Mutating an antibody against Stage III sporulation protein D

Target, Stage III sporulation protein D from Eubacteriales: MNDYIEARVKEVAQYIIDTDATVREAAKKFGVGRNTIYLDITERLKEINPLMQAEISLILKSHKSEMHIRGGISTKSKFKGGQSL

Starting antibody Fv: VH: QVQLVQSGGGVVQPRRSLRLSCAASGFTLSEFDMHWVRQAPGKGLEWVAVILAYTGKKYYADSVKGRFTVSRDNSKNTLYLQMNSLRAEDTSVYYCARLSVPVDEPRTPSFYLDTWGQGTLVTVSS VL: QPVLTQPPSASGSPGQRVTISCSGSSSDTGGLYINWYQQLPGTAPKLLIYSNNKRASGVPDRFSGSKSGTSASLAISGLQSEDEAVYYCAAVVLGGSIWMVFGGGTKLTVL

Predicted starting complex, target first:
């Protein structure tokens, strides 16, 4: 991992920790794709600071859980196979 | 060298409060997840609480939620456990411990308590 | 959340090999890394094995760990009187209601 990628990974990680940001919000903030942010804060961050990455993974899970709760209500309403729309 | 030195135990009556201290040396406390683990006399180990390194978020075992608070003072490099509304079943030796990771295998999602304090006895007796 | 089950006791004679088991209660324990802690009488627990099979610093190579599926094992070869202790298996569970799960402990007696 080169030095400028390592610096970006640290900045992205710190931003998410400080602000509880989603991957989408971080992508917008840093002007890069969502896949780049995701790779930065998962695989790349593990090599730099595994404990920090573990906390990031909890933050990401909390956003996914909230998304699943909202999506679950919406999904129940949208299903046609015997379910209401 | 990495060390955790505990203090603040004792005998207290039920429904009273006690604060435990865990002073760290040889490392920066706020760079590690810090745990409290307890052991009732003649019994096994039971996880109590954690404070996370970077977010500072706190999590508790169901048996102590709402009664115990973990905290840290980074200027003193010291971890605390505030124990309120104490019950007889809280009688235990309380350990603070540092969570670590395999530094030479950073992609391995393995976590373990690599350093423990010496333990502090809390006896809740009516 | 997982439960880790250990036999309450084990014994062996000096120089023998003893094995302590640690059984997971659910299929989710198959993906967990198992650690082992040694608690000598009157002392705090000490890390012995991490990541299923890796020895902590200063731990003799007569201590070894293994894991297959939901079962883990601690083996102590060349048993010595100072090995008399309680041994706990444990796992860290990220994002669970309990962050650290301990087995009930196995009291090892050296005969």
């Amino acid at each position: 991992m080169n030095d400028y990628i390592e610096a970006r990974v640290k900045e992205v990680a710190q931003y998410i920790i400080d602000t509880d940001a989603t991957v989408r919000e971080a992508a917008k903030k840093f002007g890069v794709g969502r896949n780049t942010i995701y790779l930065d804060i998962t695989e790349r961050l593990k090599e730099i600071n595994p404990l920090m990455q573990a906390e990031i993974s909890l933050i990401l899970k909390s956003h996914k859980s909230e998304m699943h709760i909202r999506g679950g209500i919406s999904t129940k309403s949208k299903f046609k196979g015997g379910q209401s729309l | 060298q990495v060390q955790l030195v505990q203090s603040g135990g004792g005998v207290v009556q039920p429904r009273r409060s006690l604060r435990l201290s865990c002073a760290a040396s040889g490392f920066t406390l706020s760079e590690f997840d810090m745990h409290w683990v307890r052991q009732a006399p003649g019994k096994g180990l039971e996880w109590v609480a954690v404070i996370l390194a970077y977010t500072g978020k706190k999590y508790y075992a169901d048996s102590v939620k709402g009664r115990f608070t973990v905290s840290r003072d980074n200027s003193k490099n010291t971890l605390y456990l505030q124990m309120n509304s104490l019950r007889a079943e809280d009688t235990s030796v309380y350990y603070c411990a540092r969570l670590s990771v395999p530094v030479d295998e950073p992609r391995t999602p393995s976590f373990y308590l690599d350093t423990w304090g010496q333990g502090t006895l809390v006896t809740v007796s009516s | 959340q997982p439960v880790l089950t250990q036999p309450p006791s084990a014994s062996g004679s000096p120089g023998q090999r003893v094995t302590i088991s640690c059984s997971g209660s659910s299929s989710d324990t198959g993906g967990l890394y198992i650690n082992w802690y040694q608690q000598l009488p009157g002392t705090a627990p000490k890390l012995l094995i991490y990541s299923n099979n890796k020895r902590a610093s200063g731990v003799p190579d007569r201590f070894s760990g293994s894991k297959s599926g939901t079962s883990a094992s601690l083996a102590i070869s060349g048993l010595q009187s100072e090995d008399e202790a309680v041994y706990y298996c444990a796992a860290v569970v990220l994002g669970g209601s309990i962050w650290m799960v301990f087995g009930g402990g196995t009291k090892l007696t050296v005969l």

The site is a largely helical surface where greasy target residues (I17, P50, L51, M52, A54, L58, I59) lie among polar and charged ones (E43, K46, E47, N49, E55). HC and LC denote the antibody's heavy and light chains, each numbered sequentially. Every structure and binding change here is computed, not observed. Each round mutates the parent sequence, meaning the best design so far.

1. HC T55, in CDR-H2, packs against target I17 and E55 and hydrogen-bonds to E55. True or false: T55N changes binding very little. Prediction: False; binding deteriorates sharply, and the parent stays. No dependable bound structure emerges. Asparagine may be unable to match threonine's pairing of a hydroxyl for bonding with a methyl for packing.

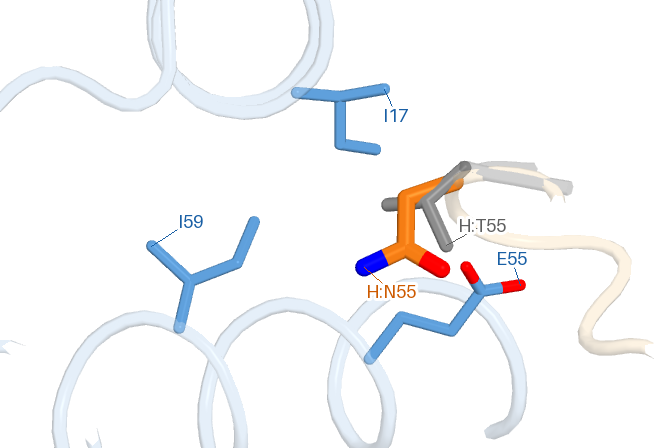
HC T55N overlaid on the parent's pose near target I17, E55 and I59, with the old side chain gray, the new one orange and target residues blue. Throughout, dashed lines are the polar contacts of just the one model drawn; the description keeps to bonds found in a majority of the models.

2. HC L99, in CDR-H3, only grazes target L51. If we make L99V, do we lose affinity? Prediction: Yes, affinity falls steeply, so valine is dropped. The model cannot place the antibody reliably. So faint a contact hardly explains this; leucine may support the loop's shape.

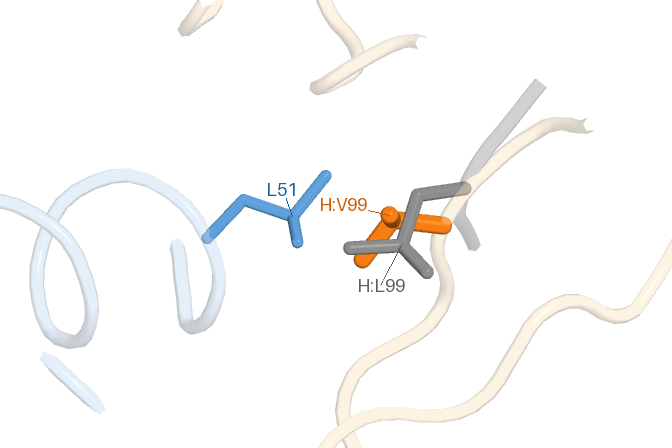
HC L99V beside target L51.

3. HC F32, in CDR-H1, brushes target L51. How would you describe the impact of F32L on binding? Prediction: Negative, most likely, and the parent stands. Leucine still brushes L51 and HC T55 reaches target I59, but HC V101 stops packing against L51. The ring may help position neighbouring loops.

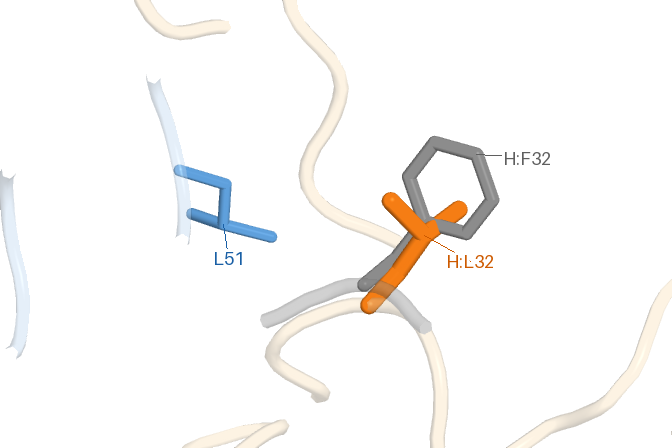
HC F32L beside target L51.

4. HC P106, in CDR-H3, rests on target E47, while LC V92, in CDR-L3, has no lasting target contact. Is HC P106S/LC V92T worth making? Prediction: Probably not; binding falls, and neither is kept. The bound arrangement becomes uncertain. Lost proline rigidity or a more polar LC loop could be responsible.

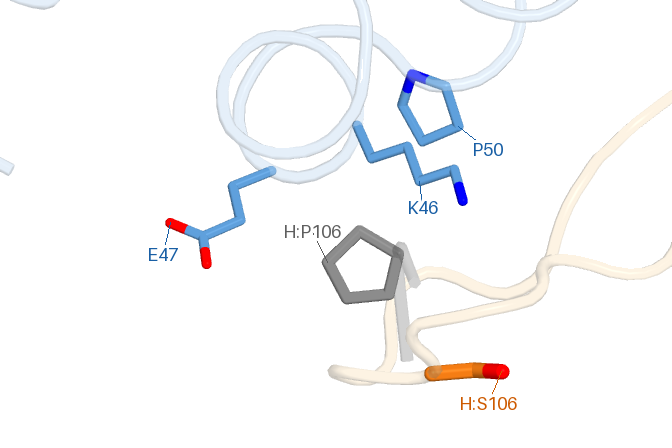
HC P106S overlaid on the parent's pose near target K46, E47 and P50.

5. HC R107, in CDR-H3, forms salt bridges with target E43 and E47. Does R107G bring about stronger binding? Prediction: No; binding roughly matches the parent, which stays. Glycine merely skims target K46, but the antibody shifts, bringing HC P109 against target K46 and P50, and HC D33 against target L51. This packing may compensate, and exposed salt bridges often contribute little.

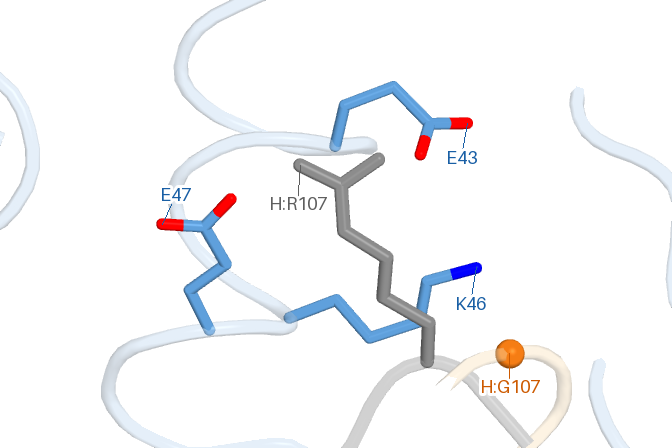
HC R107G with target E43, K46 and E47.

6. HC V101, in CDR-H3, lies against target P50 and L51. True or false: V101Y changes binding very little. Prediction: False; binding improves greatly, and this becomes the parent sequence. Tyrosine touches the same residues, while HC P106 and F111 now also pack against P50, though F111 leaves target A54. A broad ring probably covers this greasy patch better than valine.

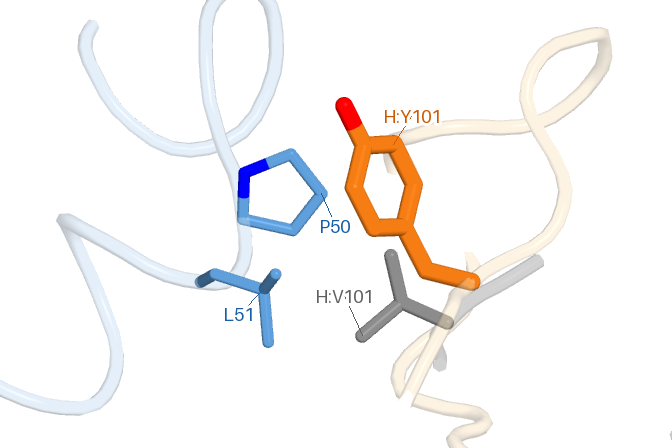
HC V101Y with target P50 and L51.

7. HC D33, in CDR-H1, sits near the like-charged target E55, and HC P106 contacts target E47 and P50. If we make HC D33E/P106L, do we lose affinity? Prediction: Yes, affinity falls, and both are discarded. Leucine keeps proline's contacts and glutamate reaches target L51, but the antibody moves and HC T55 loses its packing on E55. The longer acid may crowd E55, though either mutation could be at fault.

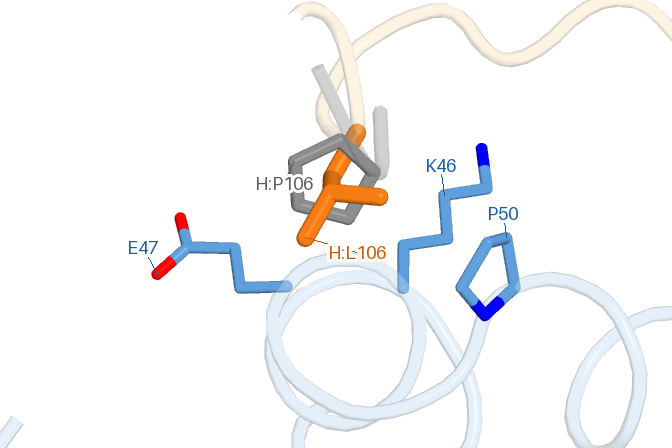
HC P106L with target K46, E47 and P50.

8. HC G56, in CDR-H2, grazes target E55, and LC G95, in CDR-L3, grazes target L58. What impact does HC G56R/LC G95L have on binding? Prediction: Negligible, most likely, so the parent stays. Arginine finds no steady partner and leucine only brushes target K61. As the antibody shifts, gains at target L51, A54 and I59 seem to offset losses at I17 and L58.

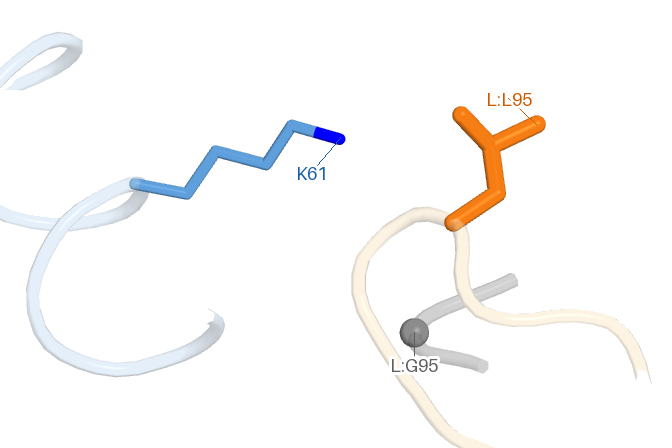
LC G95L near target K61, with the old binder overlaid on the new pose.

9. HC Y54, in CDR-H2, packs against target I17, N49, L51, M52 and E55 and hydrogen-bonds to N49, while LC L94, in CDR-L3, skims target A54. Is HC Y54F/LC L94M worth making? Prediction: Probably, yes. Binding gains, and both enter the parent sequence. In a shifted pose, phenylalanine gives up the N49 bond and I17 contact but keeps a backbone bond to E55; methionine skims target A54 and L58. Both suit greasy surroundings, but the contacts do not clearly explain the gain.

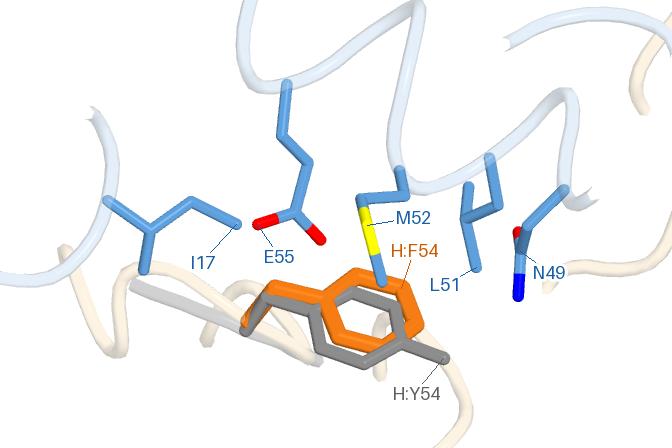
HC Y54F with target I17, N49, L51, M52 and E55.

10. HC D33 now packs against target L51, still near target E55, and HC L99 grazes L51. Does HC D33N/L99A bring about stronger binding? Prediction: No, binding weakens drastically, and the parent stands. No trustworthy complex forms in the model. Round 2 makes shortening L99 the likelier cause, which could mask any benefit from removing the charge.

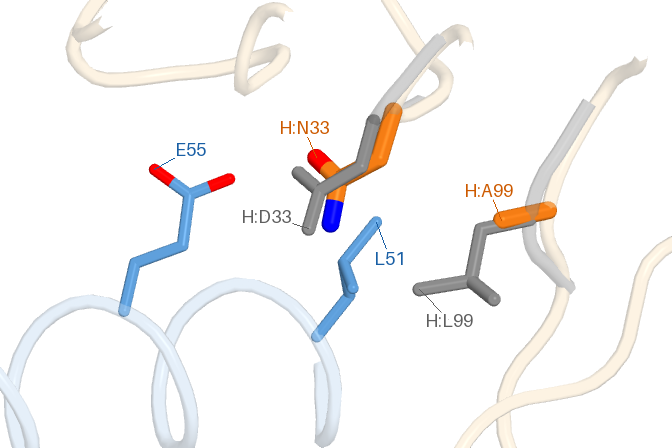
HC D33N/L99A overlaid on the parent's pose near target L51 and E55.

11. HC D33 remains beside target L51 and E55, while HC P109, in CDR-H3, has no steady target contact. True or false: HC D33Y/P109S changes binding very little. Prediction: False; binding improves, and both are carried forward. Tyrosine packs against L51 and E55 and hydrogen-bonds to the target backbone there, while serine brushes target K46 and P50. The antibody shifts, and HC T55 packs on E55 again. Trading repulsion for packing and bonding plausibly helps, though serine may contribute.

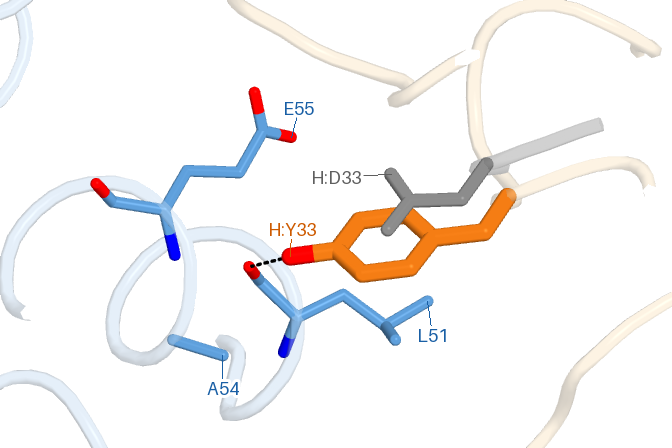
HC D33Y with target L51, A54 and E55.

12. HC E31, in CDR-H1, grazes target L51, and HC F54 now covers target I17, N49, L51, M52 and E55. If we make HC E31Y/F54Y, do we lose affinity? Prediction: No, affinity is about the same, and the parent stays. Y31 remains peripheral, and Y54 restores the N49 hydrogen bond. The ring at 54 therefore seems to matter more than its hydroxyl.

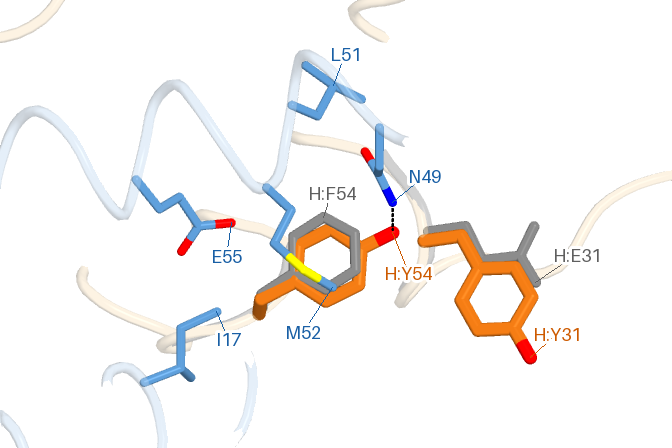
HC E31Y/F54Y with target I17, N49, L51, M52 and E55.

13. HC Y33 packs and bonds at target L51 and E55, and HC A53, in CDR-H2, makes a backbone hydrogen bond to E55. How would you describe the impact of HC Y33T/A53R on binding? Prediction: Negative, most likely; neither is adopted. Arginine keeps the backbone bond but adds no salt bridge, and threonine scarcely reaches L51 or E55 as the antibody shifts. Losing the ring is a plausible cause, though arginine's bulk could also hurt.

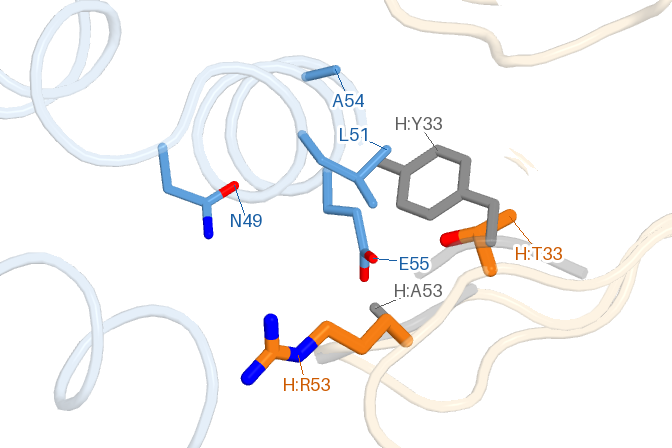
HC Y33T/A53R with target N49, L51, A54 and E55.

14. HC P106 rests on target E47 and P50. Is P106K worth making? Prediction: Not for binding; little changes, and proline stays. Lysine leaves P50 but forms a salt bridge with E47, and HC S109 hydrogen-bonds to target K46, while HC F54 loses target I17. Gains and losses appear to cancel, and proline is evidently replaceable.

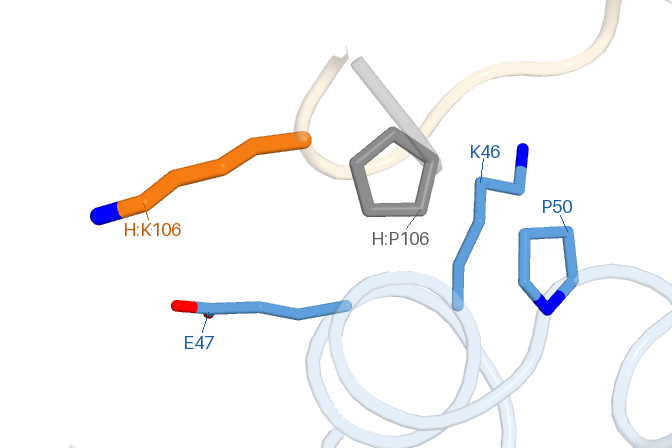
HC P106K with target K46, E47 and P50.

15. HC Y101 covers target P50 and L51, and LC G95 grazes target L58. Does HC Y101E/LC G95P bring about stronger binding? Prediction: No, binding weakens greatly, and both are rejected. Glutamate hardly touches L51, proline meets target S57, and the shifted antibody loses packing at target N49 and E47. An acid probably suits the greasy patch poorly, consistent with round 6, but proline may also distort its loop.

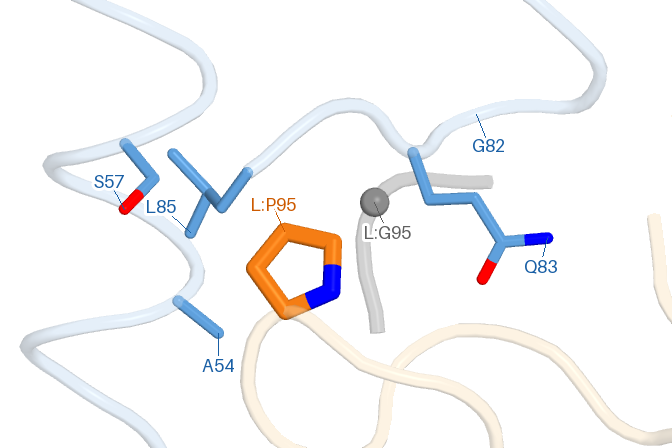
LC G95P near target A54 and S57, with the old binder overlaid on the new pose.

The best design comes from round 11 and carries HC D33Y/Y54F/V101Y/P109S and LC L94M. Its interface is confidently modelled, and its predicted binding is far stronger than the starting antibody's.

Final design: VH: QVQLVQSGGGVVQPRRSLRLSCAASGFTLSEFYMHWVRQAPGKGLEWVAVILAFTGKKYYADSVKGRFTVSRDNSKNTLYLQMNSLRAEDTSVYYCARLSYPVDEPRTSSFYLDTWGQGTLVTVSS VL: QPVLTQPPSASGSPGQRVTISCSGSSSDTGGLYINWYQQLPGTAPKLLIYSNNKRASGVPDRFSGSKSGTSASLAISGLQSEDEAVYYCAAVVMGGSIWMVFGGGTKLTVL

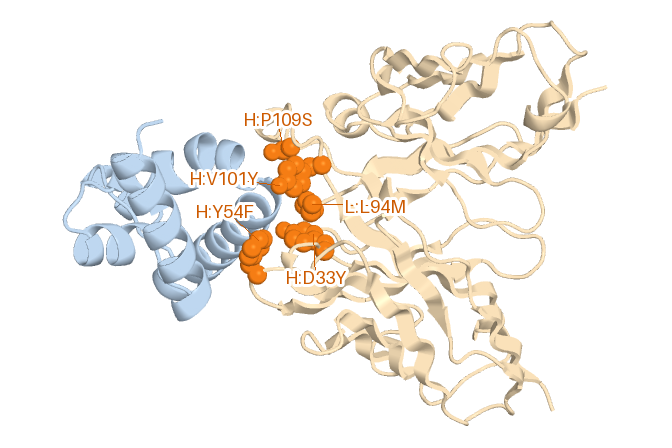
The final complex, with the target pale blue, the binder pale orange and side chains that differ from the start as orange spheres.

What does this target want from a binder? The predictions favor aromatic rings around target P50 and L51. Tyrosine at HC 101 has the clearest support, with HC F111 packing alongside. Tyrosine also suits HC 33, where it can bond to the target backbone, and either phenylalanine or tyrosine fits HC 54. Target E55 is held by hydrogen bonds from HC 53 to 55, with threonine preferred at 55. LC M94 and W99 provide greasy cover for target A54 and L58.

The predictions also favor keeping HC L99 and F32, despite their faint contacts. They argue against shortening L99 and, less firmly because those mutations came in pairs, against acids at HC 33 or 101. Salt bridges to target E43 and E47 appear optional, since neither removing nor adding them changes predicted binding much.